Side-chain preferences of a minibinder against a DUF4440 domain-containing protein

A tryptophan on a strand of the target, a DUF4440 domain-containing protein, is the landmark of the site studied here. The site also includes several other aromatic residues and loops bearing charged side chains. The binder has 81 residues.

Target sequence: MSCRKALEQYIQATNTHEFENVKALLDPGAVYWFSDQTCSGFEEIQRYFENAWKQIENEVYSAGHVSWITETDEQAVCLYTYEWKGLYRGEPVQGAGRATNVFVKDESGRWKLKHEHLSSLPKR

Starting binder sequence: EGYDYFKFPEEIGGFSVLISPGPDVPEGYQTEMFKFLSKVLDIADEVRKEAKSAEELKRLFVERAEKYRKENAPNIDLTVN

Predicted complex (target, then binder):
Amino acid sequence: MSCRKALEQYIQATNTHEFENVKALLDPGAVYWFSDQTCSGFEEIQRYFENAWKQIENEVYSAGHVSWITETDEQAVCLYTYEWKGLYRGEPVQGAGRATNVFVKDESGRWKLKHEHLSSLPKR
Amino acid sequence: EGYDYFKFPEEIGGFSVLISPGPDVPEGYQTEMFKFLSKVLDIADEVRKEAKSAEELKRLFVERAEKYRKENAPNIDLTVN
Repeated sequence: MSCRKALEQYIQATNTHEFENVKALLDPGAVYWFSDQTCSGFEEIQRYFENAWKQIENEVYSAGHVSWITETDEQAVCLYTYEWKGLYRGEPVQGAGRATNVFVKDESGRWKLKHEHLSSLPKR
Repeated sequence: EGYDYFKFPEEIGGFSVLISPGPDVPEGYQTEMFKFLSKVLDIADEVRKEAKSAEELKRLFVERAEKYRKENAPNIDLTVN
């Protein structure tokens, strides 16, 4: 299993809007740096995702311009631009930003997301 | 997903709206961003009913949204193009 497929699976999982699907792809010690808060471990990450899915209806999240800056047998790091589109009070809205994802292999050799850092697009 | 950048499609009247945090926003600001998004949509609904042209729609929207922002959400940036 390649780390590149791990990113694809992760994006697909988030788009199911079912946290159990995302949780299956997370390292138990995963840490997210969202733009305005840190979420560590399954409970905090779940609350963030479920609140977001409740706020933005039918959200579709995607990654573009993916760059793998580290790929070893045990660790992989990618950078990408993210985009999302959805509905807020029935109105189409969208957002974008940048992401860094750190993937590690678990004891079974499966790639798990260990860290995600989201930041804003450059203003210029 | 990151929610410190909201962009509306051109359906509001052929102009884009960008909502983002200002330089000194506190941690946990996404709640205030969603609150502001809700208000921006209220204003859009109001001006859509009143405006007689795309130019007037943009002008009324900017005027009311900036008034609200200055009074209630000064740490949020609003860009209209």

The tryptophan, W84, meets binder residues G2, Y3 and F6. The binder's first strand pairs with the backbone of target Q94, while its first helix runs from target D36 to Y88 and R89. All structures and binding outcomes described here are computed predictions, not measurements. Each step mutates the best design so far, called the template, and is judged against it.

1. The short version for S38Y: likely much worse binding. In the binder's first helix, S38 hydrogen-bonds to target R89 through both side chain and backbone. The variant cannot be placed reliably on the target, so its contacts are unknown, although a large ring may fit poorly where a small hydroxyl served. The template is unchanged.

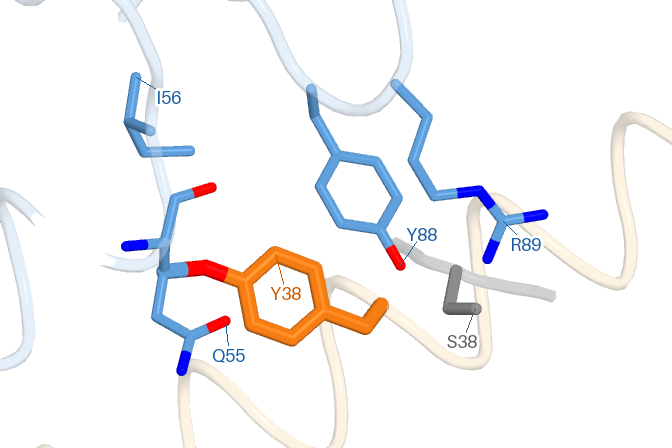
S38Y near target Q55, I56, Y88 and R89, with the old side chain in gray, the new one in orange and target residues in blue. These views use one predicted model apiece and draw its polar contacts as dashes; the discussion ignores those that don't recur across predictions.

2. For Q30F, the predicted call is worse, and glutamine stays. On the same helix, Q30 rests against target D36 and Y48 and hydrogen-bonds to both. Phenylalanine keeps the packing and backbone bond at D36 but loses Y48 and the side-chain bonds, suggesting that the polar amide matters here.

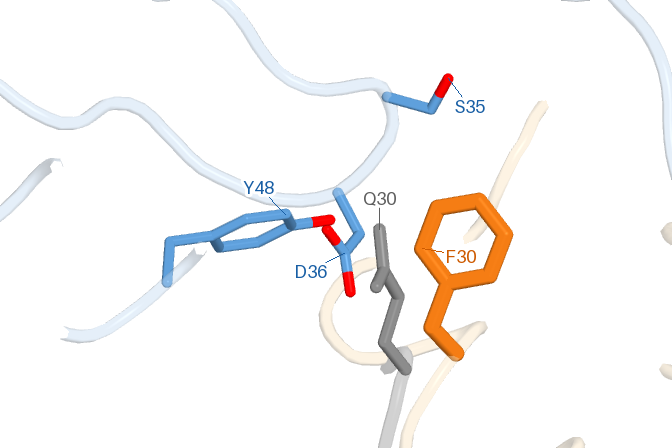
Q30F beside target S35, D36 and Y48.

3. With E1H applied, binding is predicted to be greatly enhanced. The binder's N-terminal glutamate lies against target F49 and Y61, close to the like charge of E59. Histidine keeps that packing, reaches target Y10 and T14, hydrogen-bonds to T14 and E116, and adds a backbone bond to Y61. Relief of repulsion and a fuller fit probably both contribute. H1 enters the template.

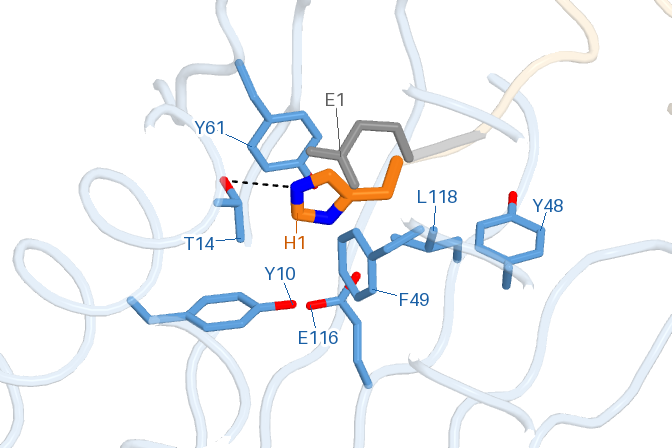
E1H among target Y10, T14, Y48, F49, Y61 and E116.

4. The sequence containing P9W+P21S is expected to bind more loosely and is set aside. The binder's loop residue P9 sits against target P92, whereas tryptophan only grazes E91 and P92. In the second strand, serine gives up P21's faint contact with target S120 and K123. Binder H1 and Y3 also lose some contacts, and neither mutation can be blamed alone.

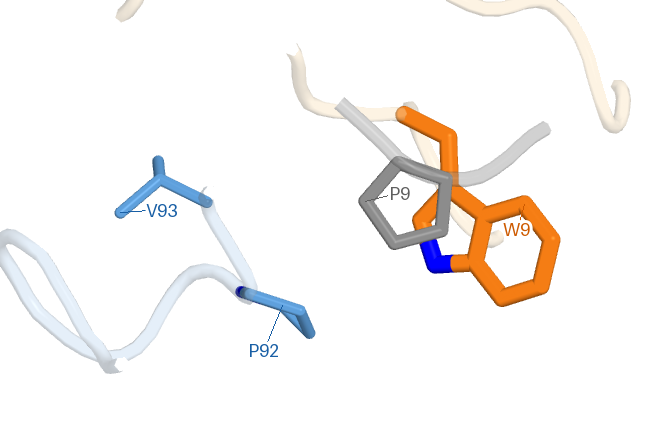
P9W beside target P92 and V93.

5. In the Y3F+A44R variant, the binder's modelled hold is stronger. In the N-terminal loop, F3 keeps tyrosine's packing against target A52, I56 and W84, while giving up contact with Y48 and the hydrogen bond to E59. In the first helix, R44 forms a salt bridge to target E91 where alanine had no lasting contact. This step cannot divide the credit, and both mutations are carried forward.

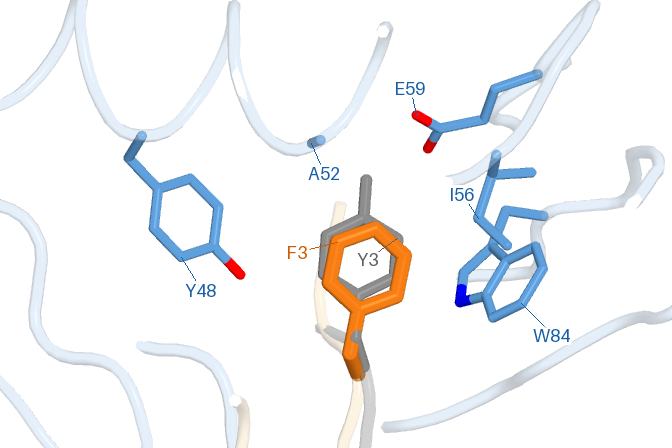
Y3F among target Y48, A52, I56, E59 and W84.

6. The short version for K7E+L41M: likely worse binding. On the binder's first strand, E7 preserves the backbone pairing with target Q94 and adds a hydrogen bond and packing there. On the helix, M41 touches target Y88, R89 and E91 as leucine does, but binder D45 now lies near the like charge of target E91. That repulsion may contribute, and the pair is dropped.

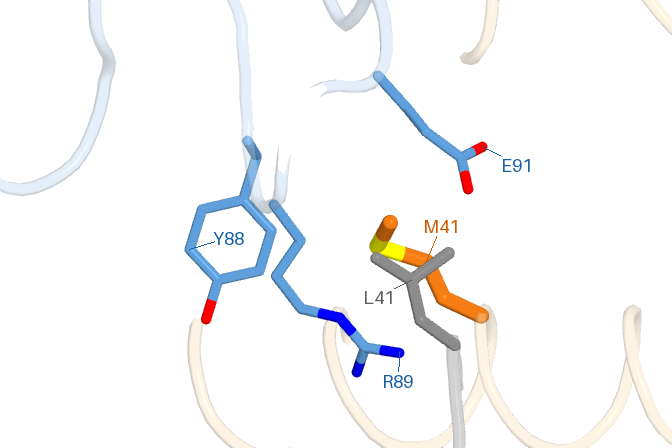
L41M against target Y88, R89 and E91.

7. For H1S, the computed call is worse. The template's histidine packs against target T14, F49 and Y61 and makes a backbone hydrogen bond to E59. Serine merely brushes the pocket, presumably because it is too small to fill it. H1 remains.

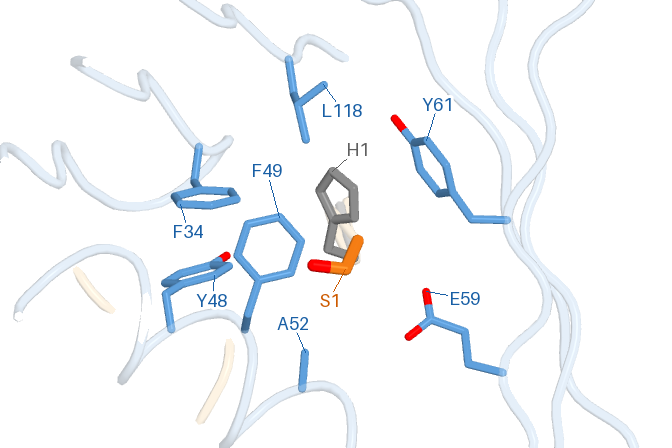
H1S among target F34, Y48, F49, E59, Y61 and L118.

8. With F3Y+K7E applied, binding is presumably maintained at about the same level. The restored tyrosine regains target Y48 and the hydrogen bond to E59 but loses I56, while E7 again adds a bond to target Q94. The mutations could each be neutral or could offset one another. The template keeps F3 and K7.

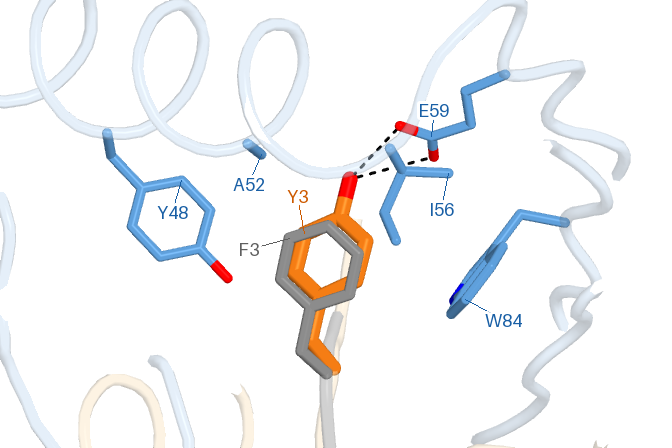
F3Y among target Y48, A52, I56, E59 and W84.

9. The sequence containing E32M is predicted to bind more tightly and becomes the template. Neither glutamate nor methionine at this position in the first helix makes a persistent contact with the target, so the contacts do not explain the gain.

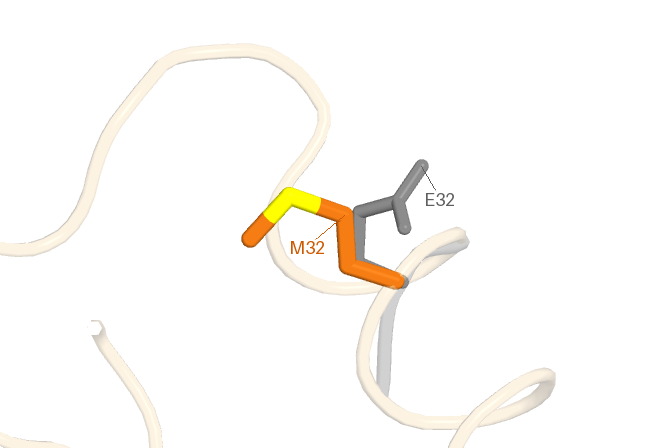
E32M, with no target residue near enough to be drawn.

10. In the L41M variant, the binder's predicted hold is much weaker, and leucine stays. Methionine still meets target Y88, R89 and E91, but binder D45 loses its salt bridge to R89 and again approaches E91. Binder H1 also loses its bond to target E116. Branched leucine may organize this charged neighbourhood better than the longer, more flexible methionine.

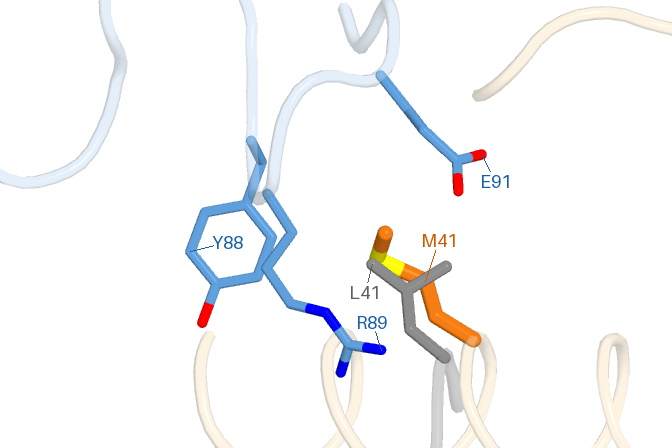
L41M beside target Y88, R89 and E91.

11. The short version for F3Y: likely worse binding. Tyrosine retains the packing against target A52, I56 and W84, adds Y48 and E59, and hydrogen-bonds to the latter. That bond may not repay the cost of removing water from the polar groups. Tested alone, the reversal supports a benefit from F3 itself, which is retained.

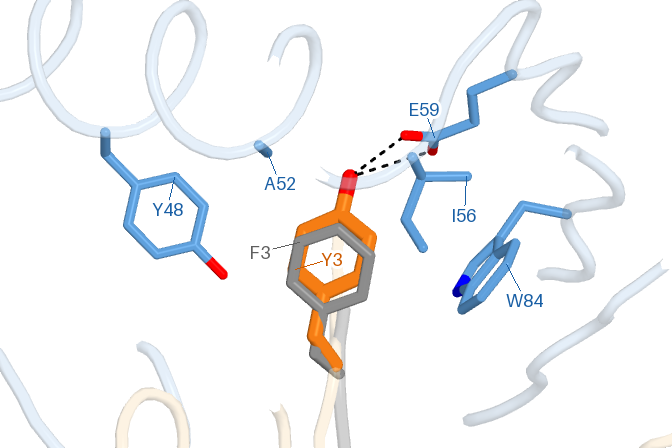
F3Y with target Y48, A52, I56, E59 and W84.

12. For D77S, the predicted call is far worse. From the binder's third strand, D77 forms a salt bridge with target K123. Serine makes no stable contact, and the backbone bond from binder P21 to that lysine also disappears. The charge pair plausibly holds the lysine in position, and D77 is kept.

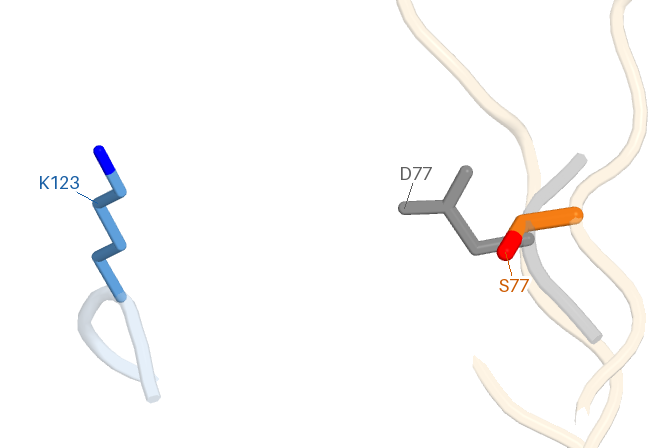
D77S beside target K123.

13. With P26N+L41D applied, binding is expected to be sharply reduced. In the template, loop residue P26 only skims target D36, while L41 lies against target Y88, R89 and E91. No dependable arrangement emerges for the variant. Replacing a hydrophobic side chain with a negative charge beside target E91 is a plausible cause, although P26N cannot be excluded. Neither is adopted.

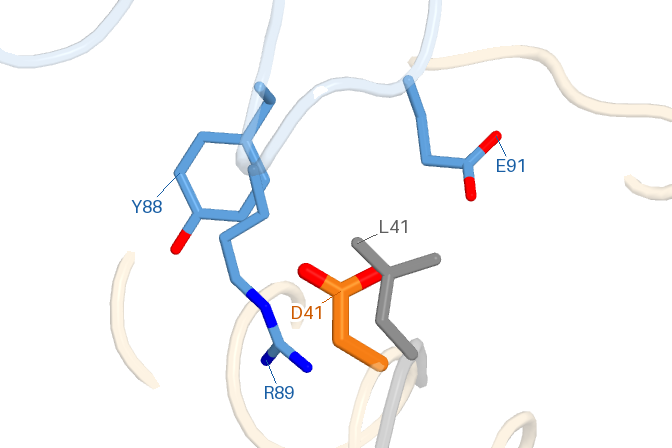
L41D near target Y88, R89 and E91, with the variant laid onto the earlier design's pose.

14. The sequence containing H1W is modelled as binding far more loosely and is discarded. Histidine hydrogen-bonds to target E116 and makes backbone bonds to Y48 and E59. Tryptophan loses these and the contact with Y61, lying against target F49, A52, E59 and W84. Binder G2 also loses its backbone bond to target Y82, suggesting that the larger ring displaces the N-terminus.

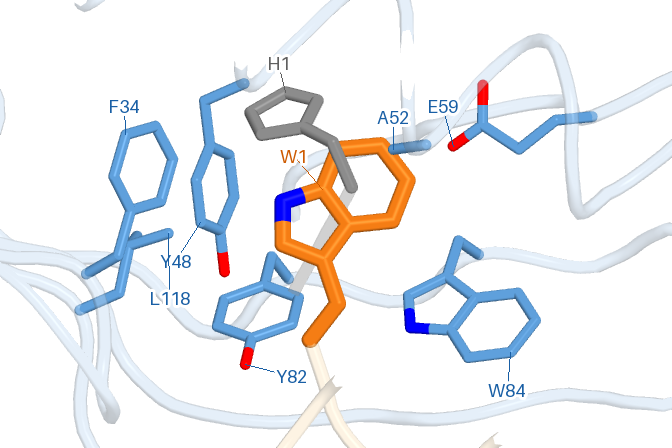
H1W among target Y48, A52, E59, Y82 and W84, with the old binder laid onto the new pose.

15. In the H1V variant, the binder's computed hold is weaker. Valine packs against target F34, Y48, F49 and A52 but lacks histidine's hydrogen bonds and its contact with Y61. Hydrophobic contact alone seems insufficient in this pocket, and the template is unchanged.

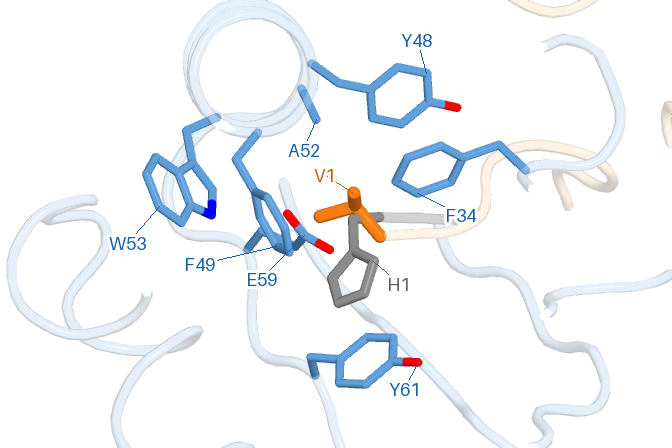
H1V among target F34, Y48, F49, A52 and Y61.

16. The short version for S38Y on the current template: likely much worse binding. This time the variant can be placed, with tyrosine against target Y88 and R89. The backbone bond to R89 survives, but serine's side-chain bond is lost, as is the bond from binder H1 to target E116. Together with step 1, this suggests that the position suits a small polar residue. S38 stays.

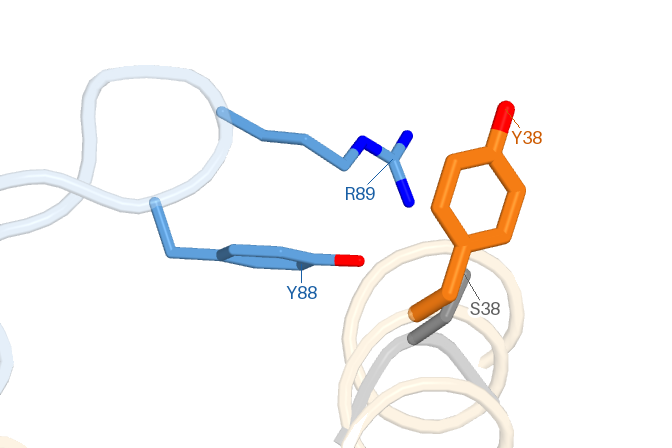
S38Y beside target Y88 and R89.

The best design overall is the template established in step 9, carrying E1H+Y3F+E32M+A44R. It is predicted to bind far better than the starting design, and its interface is modelled with confidence.

Final binder sequence: HGFDYFKFPEEIGGFSVLISPGPDVPEGYQTMMFKFLSKVLDIRDEVRKEAKSAEELKRLFVERAEKYRKENAPNIDLTVN

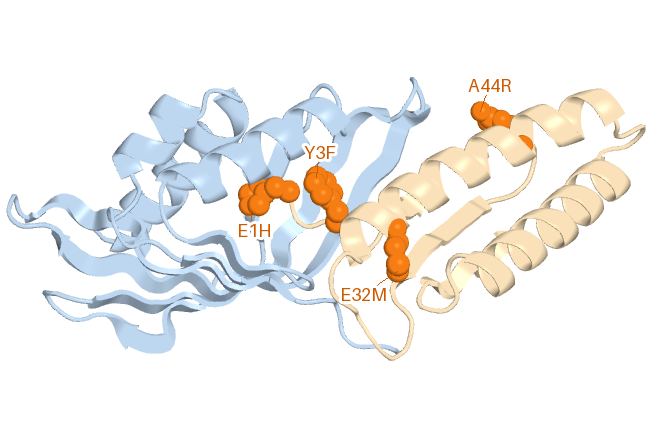
The whole final complex, with the target in pale blue, the binder in pale orange and side chains that differ from the start as orange spheres.

The predictions favor a binder whose N-terminal loop fits closely among the target's aromatic residues. Position 1 does best with histidine, a medium-sized polar ring that packs against target F49 and Y61 and can bond to E116. Glutamate, serine, valine and tryptophan all fare worse. At position 3, against target A52, I56 and W84, phenylalanine is preferred even though tyrosine can make more contacts.

Along the binder's first helix, the favored residues are glutamine at 30 for target D36 and Y48, serine at 38 for R89, and leucine at 41 for Y88, R89 and E91. Complementary charges complete the modelled interface: binder D42 and D45 pair with target R89, binder R44 with target E91, and binder D77 with target K123, although only D77 is tested alone. Methionine at 32 helps for reasons the contacts leave open. The predictions argue against phenylalanine at 30, tyrosine at 38, removal of the charge at 77, and even the seemingly conservative exchange of leucine for methionine at 41.